Reading a minibinder's interface with TsaB

The starting design is an 89-residue helical minibinder that rests its second and third helices against the Moraxella tRNA threonylcarbamoyladenosine biosynthesis protein TsaB.

Target sequence: MSNLMAFDTVFEQCSIALLTDGAVIYEQTVAGGRGQTEIILSLVDEALSQTNIKLSNIDCLAFNRGPGAFSGIRINTAVVQALSVAHETLCVGVSSLAALADTAHKIHQFAESSCITAVMDARQNQVYAGNFMIKHGNIQPIVDASNAYGNEFLVDYGSAVPADVIVGDGVSLINTNANIKLKIQPTASDIARLAWGEYQQGYAVRAEHALPVYLRDNAWKTLAEQGK

Starting binder: MSVIEELREIMREEIEELIKMIENGEDEEDDEDFDKEIFKKLKKVVKKIKDSEFLKGLNEDEKEKIYEYIKDEFFRVFIEELKEYFERR

A model of the two together, with the target as the first chain:
């Protein structure tokens, strides 16, 4: 029996899911970006109480590794780090952009070879973007070999983003010919399902290697470089 | 003070120092190095607790029960301290 616990604090929520052998057995989501740290303890307690599973019996911890709002990324990363350090639990970081694309596909069942671009407002006149294609019924990253982050990148507001589907809160911030434009909110259950696939393939890592992806290097240094 | 209460106080003191390190590191040039340093500190805190003098007189059965309790308490104390950090923002 393999237990996976997943968190999302990036999509303006505090969300937890517990999955056993590929099936979600518990989930709870509290909407809103305030009080996420106050809520997370009660969500963990309720999940463990309702399932009668101990924290020591969690085989994998999953989290939204970004990109997204730094505070949200830091909250669920810190939770996973603390649990992993205490229990030596393997971890999987799931992309916000992959979660958007996968959730959209599960809801709408796009045709084979459809191109999906997930987009999120990155502020500072930029949008986080990720390119995916439906292959064999699942999302697959469209990797650009010249891009250090594979299929994920930043574009300026108003940039041309050609795709069959655009999903995420950045839809109005880019220029696109897509016929399908979606705003959806993945939960920790969607994070859990993606992470379960990575875990089964042996891609879970020790917590020291389960790091966020910011796409924007030196975010804090940028303010200093501007002379502030 | 019971062994558990003394271990909780050690945890609280070390976690408070860690939160101060997080606050001071918000201006770090490399976010990946920042996250790695946080992890290393967390690991040192857990080791300090496990190596505590308060555990050295206990048999293996007693130690195991306390280790399971400490693992859960460490997470809870850490989240409580992190809550205060974010509430100041």
């Amino acid at each position: 029996m393999s237990n996976l616990m997943a968190f999302d604090t990036v999509f303006e929520q505090c969300s937890i899911a517990l999955l056993t052998d590929g099936a979600v057995i518990y989930e709870q989501t509290v909407a809103g970006g305030r009080g996420q740290t106050e809520i997370i303890l009660s969500l963990v307690d309720e999940a463990l109480s309702q399932t009668n599973i101990k924290l020591s019996n969690i085989d994998c911890l999953a989290f939204n590794r970004g990109p997204g709002a730094f505070s949200g990324i830091r909250i669920n990363t810190a939770v996973v780090q603390a649990l992993s350090v205490a229990h030596e639990t393997l971890c999987v970081g799931v992309s916000s952009l992959a979660a958007l694309a996968d959730t959209a596909h599960k809801i709408h069942q796009f045709a084979e070879s459809s191109c999906i671009t997930a987009v999120m407002d990155a502020r500072q006149n930029q949008v986080y973007a990720g390119n995916f294609m439906i292959k064999h019924g699942n999302i697959q990253p469209i990797v650009d070999a010249s891009n250090a982050y594979g299929n994920e990148f930043l574009v300026d507001y108003g940039s041309a983003v050609p795709a069959d589907v655009i999903v995420g809160d950045g839809v109005s911030l880019i220029n696109t010919n897509a016929n399908i434009k979606l705003k959806i909110q993945p939960t920790a259950s969607d994070i859990a399902r993606l992470a379960w696939g990575e875990y089964q393939q042996g891609y879970a890592v020790r917590a020291e290697h389960a790091l966020p992806v910011y796409l924007r290097d030196n975010a804090w240094k940028t303010l200093a470089e501007q002379g502030k | 003070m019971s062994v558990i209460e003394e271990l909780r106080e050690i945890m609280r003191e070390e976690i408070e120092e860690l939160i101060k390190m997080i606050e001071n590191g918000e201006d770090e040039e490399d976010d990946e190095d920042f996250d790695k340093e946080i992890f290393k500190k967390l690991k040192k805190v857990v080791k300090k607790i496990k190596d505590s003098e308060f555990l050295k007189g206990l048999n293996e059965d007693e130690k195991e029960k306390i280790y399971e309790y400490i693992k859960d308490e460490f997470f809870r104390v850490f989240i409580e301290e992190l809550k205060e950090y974010f509430e100041r923002r």

The binder's F39, L42, F75, F78 and I79 cover a largely nonpolar surface that includes target L41, A78, A82 and V85. Binder D31 and R76 form salt bridges with target R74 and D45, respectively. All structures and binding effects here are computed and would need experiments to confirm them. Each mutant is built on and compared with the reference, the best design so far.

What happens with E26->P/F86->K? Predicted binding is essentially unchanged, and the reference stays. Loop position 26 has no steady contact either way. In helix 3, F86 lies against target T37, R74 and I75, whereas lysine keeps only T37. Binder L82 gains contact with T37, but the D31 salt bridge is lost.

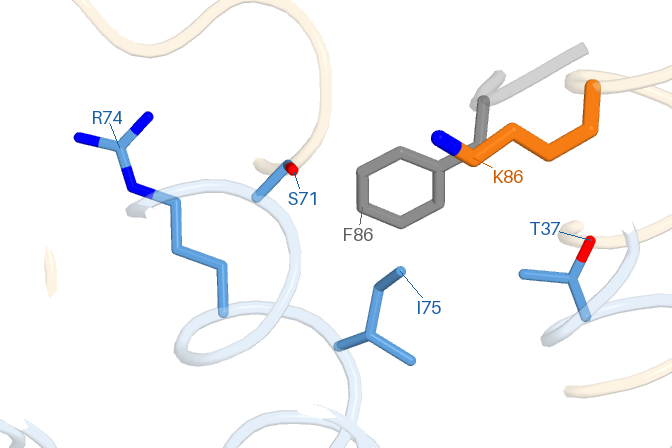
F86->K beside target T37, R74 and I75, with the old side chain gray, the new one orange and target residues blue. Dashes in these pictures mark polar contacts in a single prediction; only those that persist from model to model count as bonds in the text.

How does I38->E/F86->M fare? It ranks worse, with no reliable pose. Binder I38, in helix 2, only grazes target Q81, but glutamate may put a charge too near the nonpolar core. Methionine also removes the ring that meets target T37, R74 and I75.

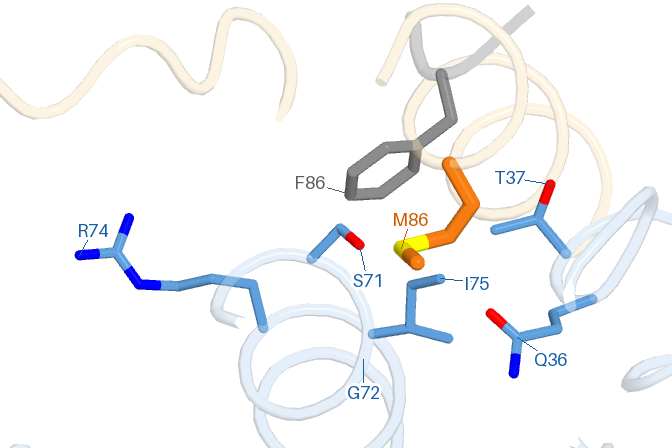
F86->M laid onto the reference pose near target T37, R74 and I75.

What about E28->G/D35->R? Predicted binding is weaker, and the binder's placement is uncertain. Loop residue E28 has no steady contact, but D35 in helix 2 touches target P212 and hydrogen-bonds to Y214. A long, positive arginine probably cannot replace that short acceptor.

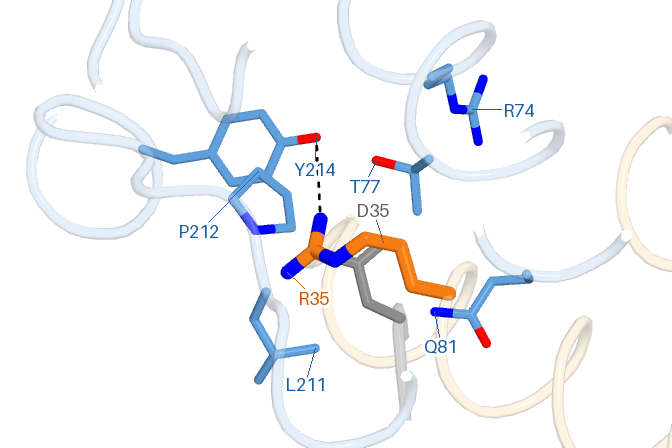
D35->R with target R74, Q81, P212 and Y214.

Where does E29->Q/F75->M land? It ranks worse and has no dependable pose. E29 is a loop residue without a steady partner, while F75 in helix 3 nestles among target L41, V44, V79 and L83. Flexible methionine may fill that space less well than a ring.

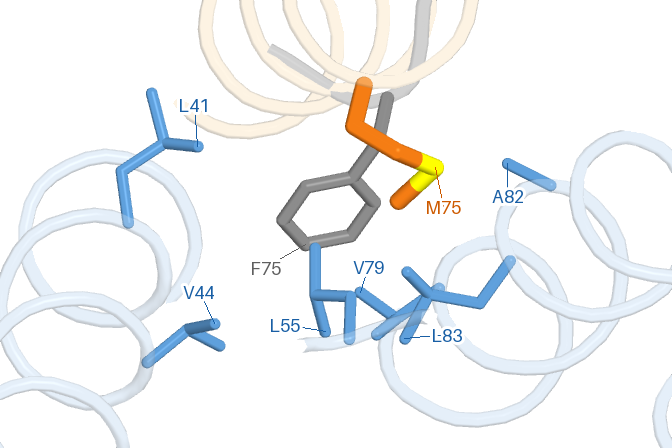
F75->M laid onto the reference pose near target L41, V44, V79 and L83.

What does D72->P/F74->V do? Predicted binding is reduced, leaving the pose in doubt. Binder D72 just brushes target L55 and H87, and binder F74 brushes A82 and A86. Proline lacks a backbone hydrogen-bond donor and valine is a poor helix former, so helix 3 itself may suffer.

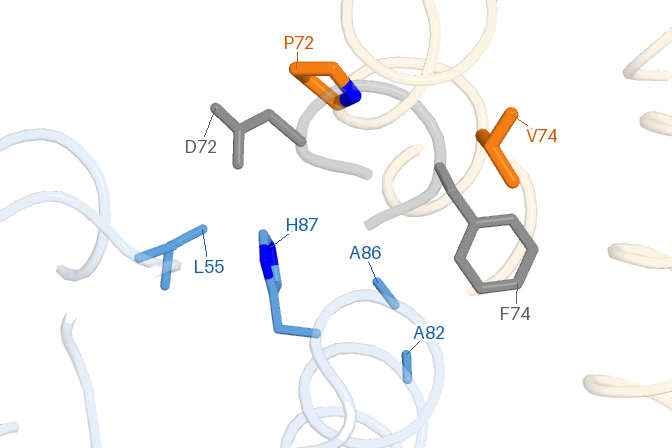
D72->P/F74->V with target L55, A82, A86 and H87.

And L42->T/K83->R? This mutant ranks worse, without a trustworthy pose. L42 in helix 2 lies on target Q81, A82 and V85, a patch that small, polar threonine probably covers poorly. Arginine preserves the charge of binder K83 beside target T37 and E38, though its separate effect is unknown.

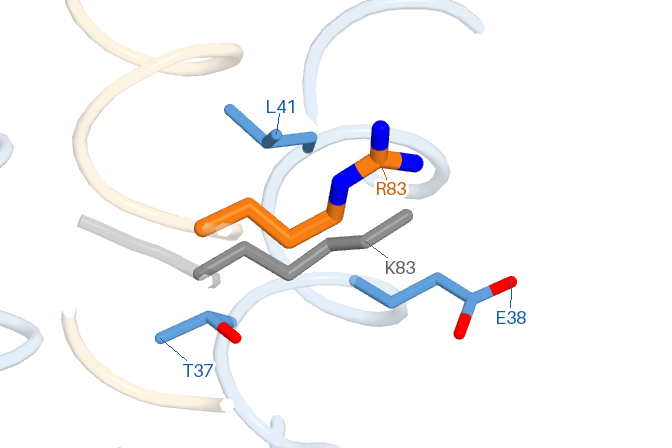
K83->R with target T37, E38 and L41.

What follows from R76->L/E80->M in helix 3? Predicted binding is weaker, and no convincing pose emerges. Binder R76 rests on target L41 and pairs with D45, while E80 scarcely reaches L41. Leucine cannot form that salt bridge, and extra nonpolar surface apparently does not compensate.

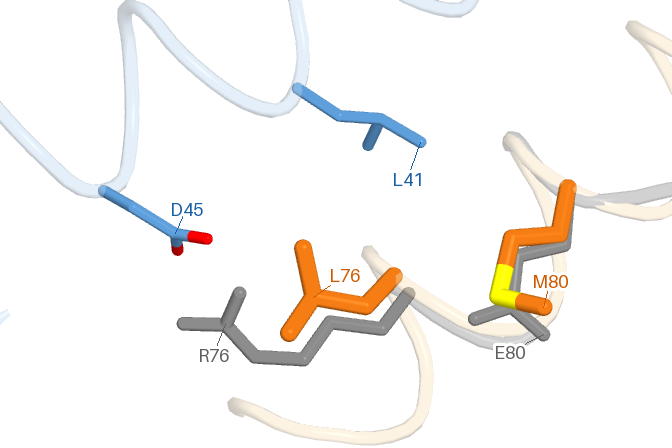
R76->L/E80->M with target L41 and D45.

How does helix 2 take F39->M/L42->W? The mutant ranks worse, with its position unresolved. Binder F39 covers target V85, A207 and E208, and L42 sits alongside on Q81, A82 and V85. Tryptophan may be too bulky there, although methionine could share the blame.

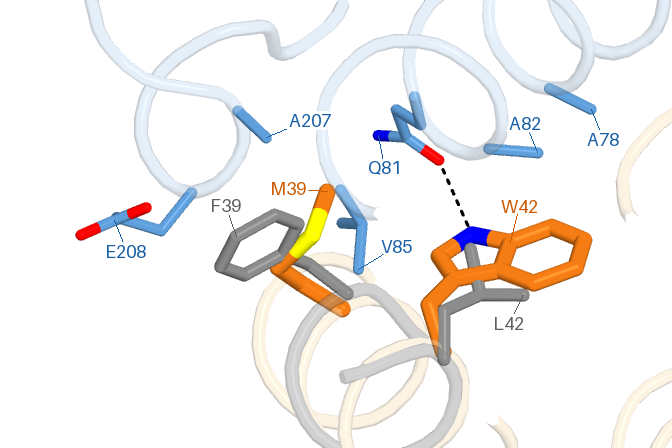
F39->M/L42->W with target Q81, A82, V85, A207 and E208.

What is the effect of E26->D/F74->W? Predicted binding is reduced, and the pose is unreliable. Binder E26 has no steady contact and F74 only skims target A82 and A86, so the contacts explain little. The larger ring may crowd its surroundings.

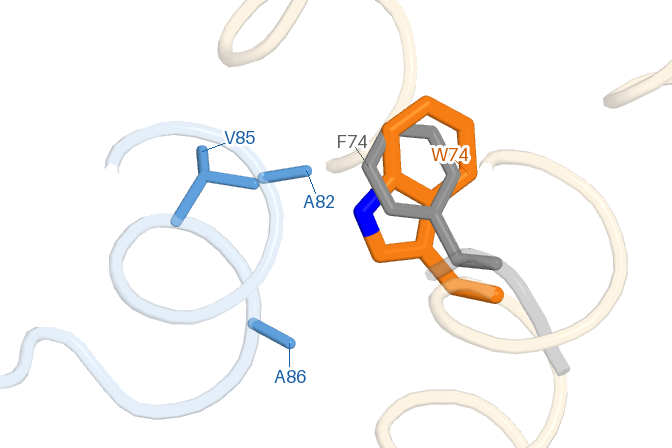
F74->W with target A82, V85 and A86.

What comes of D31->N/F39->L in helix 2? It ranks better and becomes the reference. Asparagine stays against target Y214 but gives up the salt bridge to R74. Leucine keeps target A207 and E208 while leaving V85. Elsewhere, binder K43 gains a salt bridge with E208, and I79 reaches target T37. The helix may settle more comfortably, but neither mutation can be credited alone.

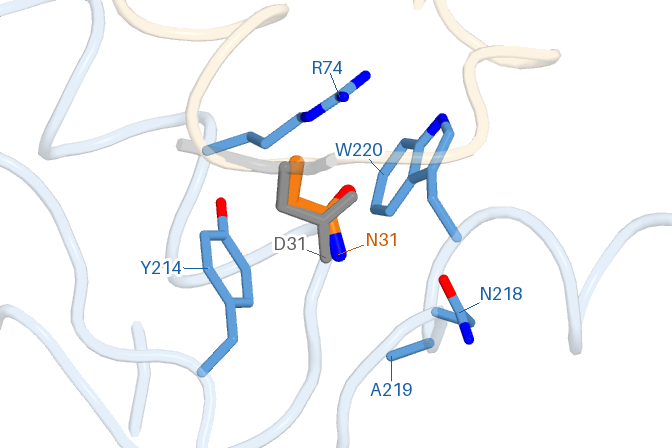
D31->N with target R74 and Y214.

How does K43->F/L82->V compare? Predicted binding is much stronger, and both mutations are carried forward. In helix 2, K43 touches target V85 and pairs with E208, but also sits near the like-charged R206. Phenylalanine packs against V85 and E208 with no charge to repel. In helix 3, L82 barely reaches target A78, whereas valine meets T37, E38 and L41.

The pose shifts as well. Helix 1 engages, with I22 on target A78 and E23 hydrogen-bonded to T37, while binder V46, K50 and K71 lose contacts with target V85, E88 and A86, respectively. The gain plausibly reflects this whole new seating.

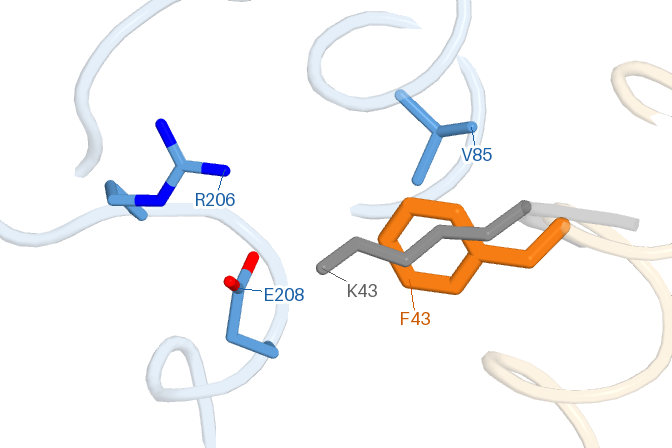
K43->F with target V85, R206 and E208.

What happens with V45->M/D72->E? It ranks far worse. Position 45 in helix 2 has no steady target contact before or after. Binder D72 grazes target L55 and H87, and the longer glutamate hydrogen-bonds to S56. Binder K83 gains a salt bridge with target D45, but E23 loses its bond to target T37 and F74 leaves A82. The new polar contacts may come at the cost of the overall fit.

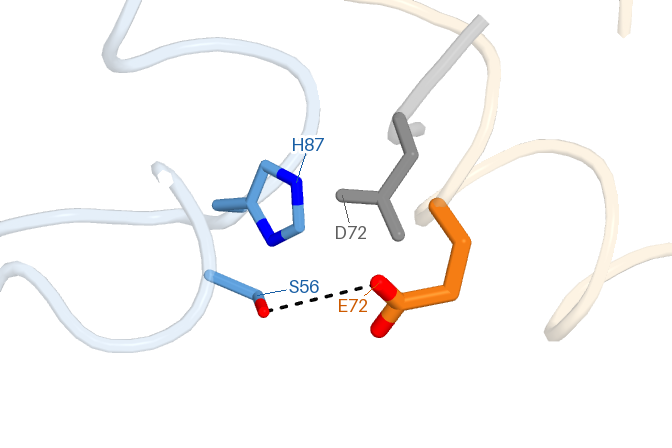
D72->E with target S56 and H87, the old binder laid onto the new pose.

What does I4->Y/F86->K do? Predicted binding is improved, making this the reference. Position 4 in helix 1 makes no steady target contact with either side chain. F86 now lies on target G35 and E38, and lysine forms a salt bridge with E38. Binder I79 also gains contact with target L41. The earlier mutant carrying K86 showed no gain, so the shifted pose may be what gives lysine a partner, though Y4 could contribute indirectly.

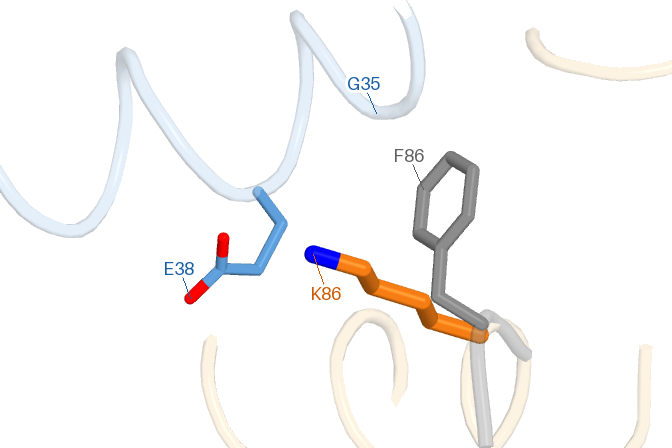
F86->K with target G35 and E38.

Where does D72->E/I79->K fall? Predicted binding is much weaker, with no credible pose. Binder D72 has no steady contact here, while I79 in helix 3 lies on target L41 and D45. Lysine may cover that leucine poorly, but E72 is also suspect, having appeared in another poor mutant.

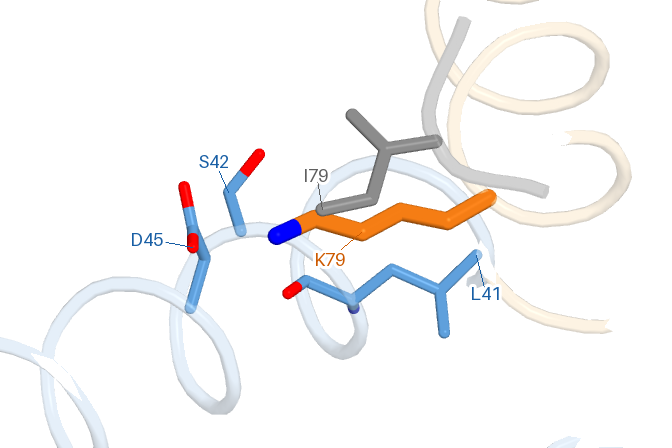
I79->K laid onto the reference pose near target L41, S42 and D45.

And E29->I/I79->K? This mutant ranks far worse. Loop position 29 stays without a steady partner. Lysine keeps the contacts with target L41 and D45 and even adds a salt bridge to D45. Binder F75 gains target L83, while I38 loses A78. Both K79 mutants do badly, suggesting that a charge pair cannot replace isoleucine's compact, nonpolar fit.

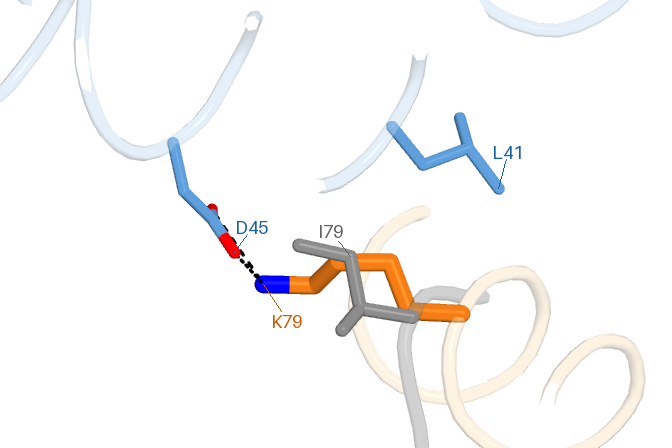
I79->K with target L41 and D45.

How does D35->V/F74->H fare? Predicted binding is sharply reduced, and the pose is uncertain. Binder D35 touches target P212 and hydrogen-bonds to Y214, with a further backbone hydrogen bond to Q81. Valine's side chain cannot hydrogen-bond at all. Binder F74 now rests on target A82 and A86, a nonpolar spot that probably suits histidine less well.

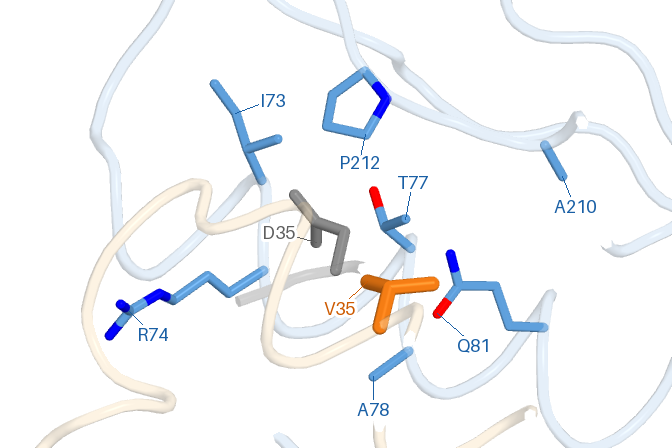
D35->V laid onto the reference pose near target T77, Q81 and P212.

What about E28->V/F75->L? It ranks far worse, with no reliable placement. Loop residue E28 only brushes target R74, whereas binder F75 spans target L41, V44, D45 and L55. Leucine, like methionine earlier, may be unable to match the ring's broad surface, though the loop change could matter too.

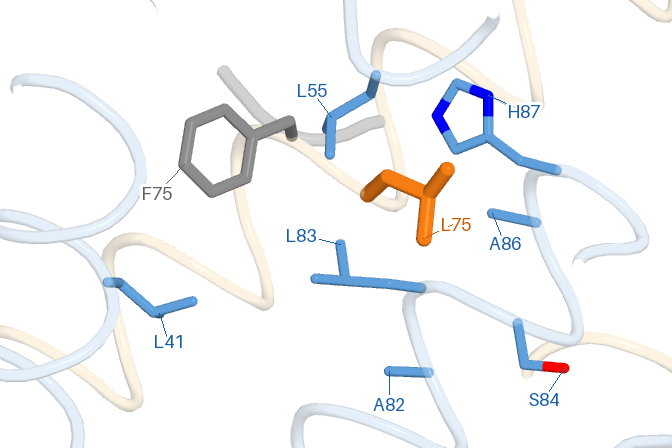
F75->L laid onto the reference pose near target L41, L55, A82 and L83.

The best design carries I4->Y/D31->N/F39->L/K43->F/L82->V/F86->K. It ranks far better than the start, and its interface is predicted with confidence.

Final binder: MSVYEELREIMREEIEELIKMIENGEDEEDNEDFDKEILKKLFKVVKKIKDSEFLKGLNEDEKEKIYEYIKDEFFRVFIEEVKEYKERR

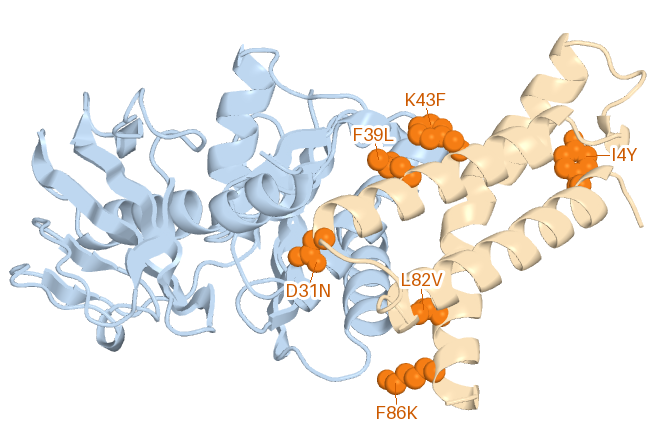
The final complex, with the target pale blue, the binder pale orange and side chains that differ from the start as orange spheres.

The predictions favor a nonpolar core with well-matched sizes, although paired mutations make each preference an inference. In helix 3, binder F74, F75 and F78 supply rings over target L41, V44, A82 and A86, with compact I79 and V82 against L41. In helix 2, binder L39, L42 and F43 cover target Q81, V85, A207 and E208, and I38 joins I22 of helix 1 on target A78.

Around that core, the predictions favor a short acceptor at binder 35 for target Y214, with neutral N31 nearby. Binder E23 hydrogen-bonds to target T37, and in the final pose K86 offers a positive partner for target E38. They argue against proline in helix 3, glutamate at binder 38 or 72, threonine or tryptophan at 42, and replacing the phenylalanines at 74 and 75. Lysine at 79 is also best avoided, since a new salt bridge does not by itself improve predicted binding.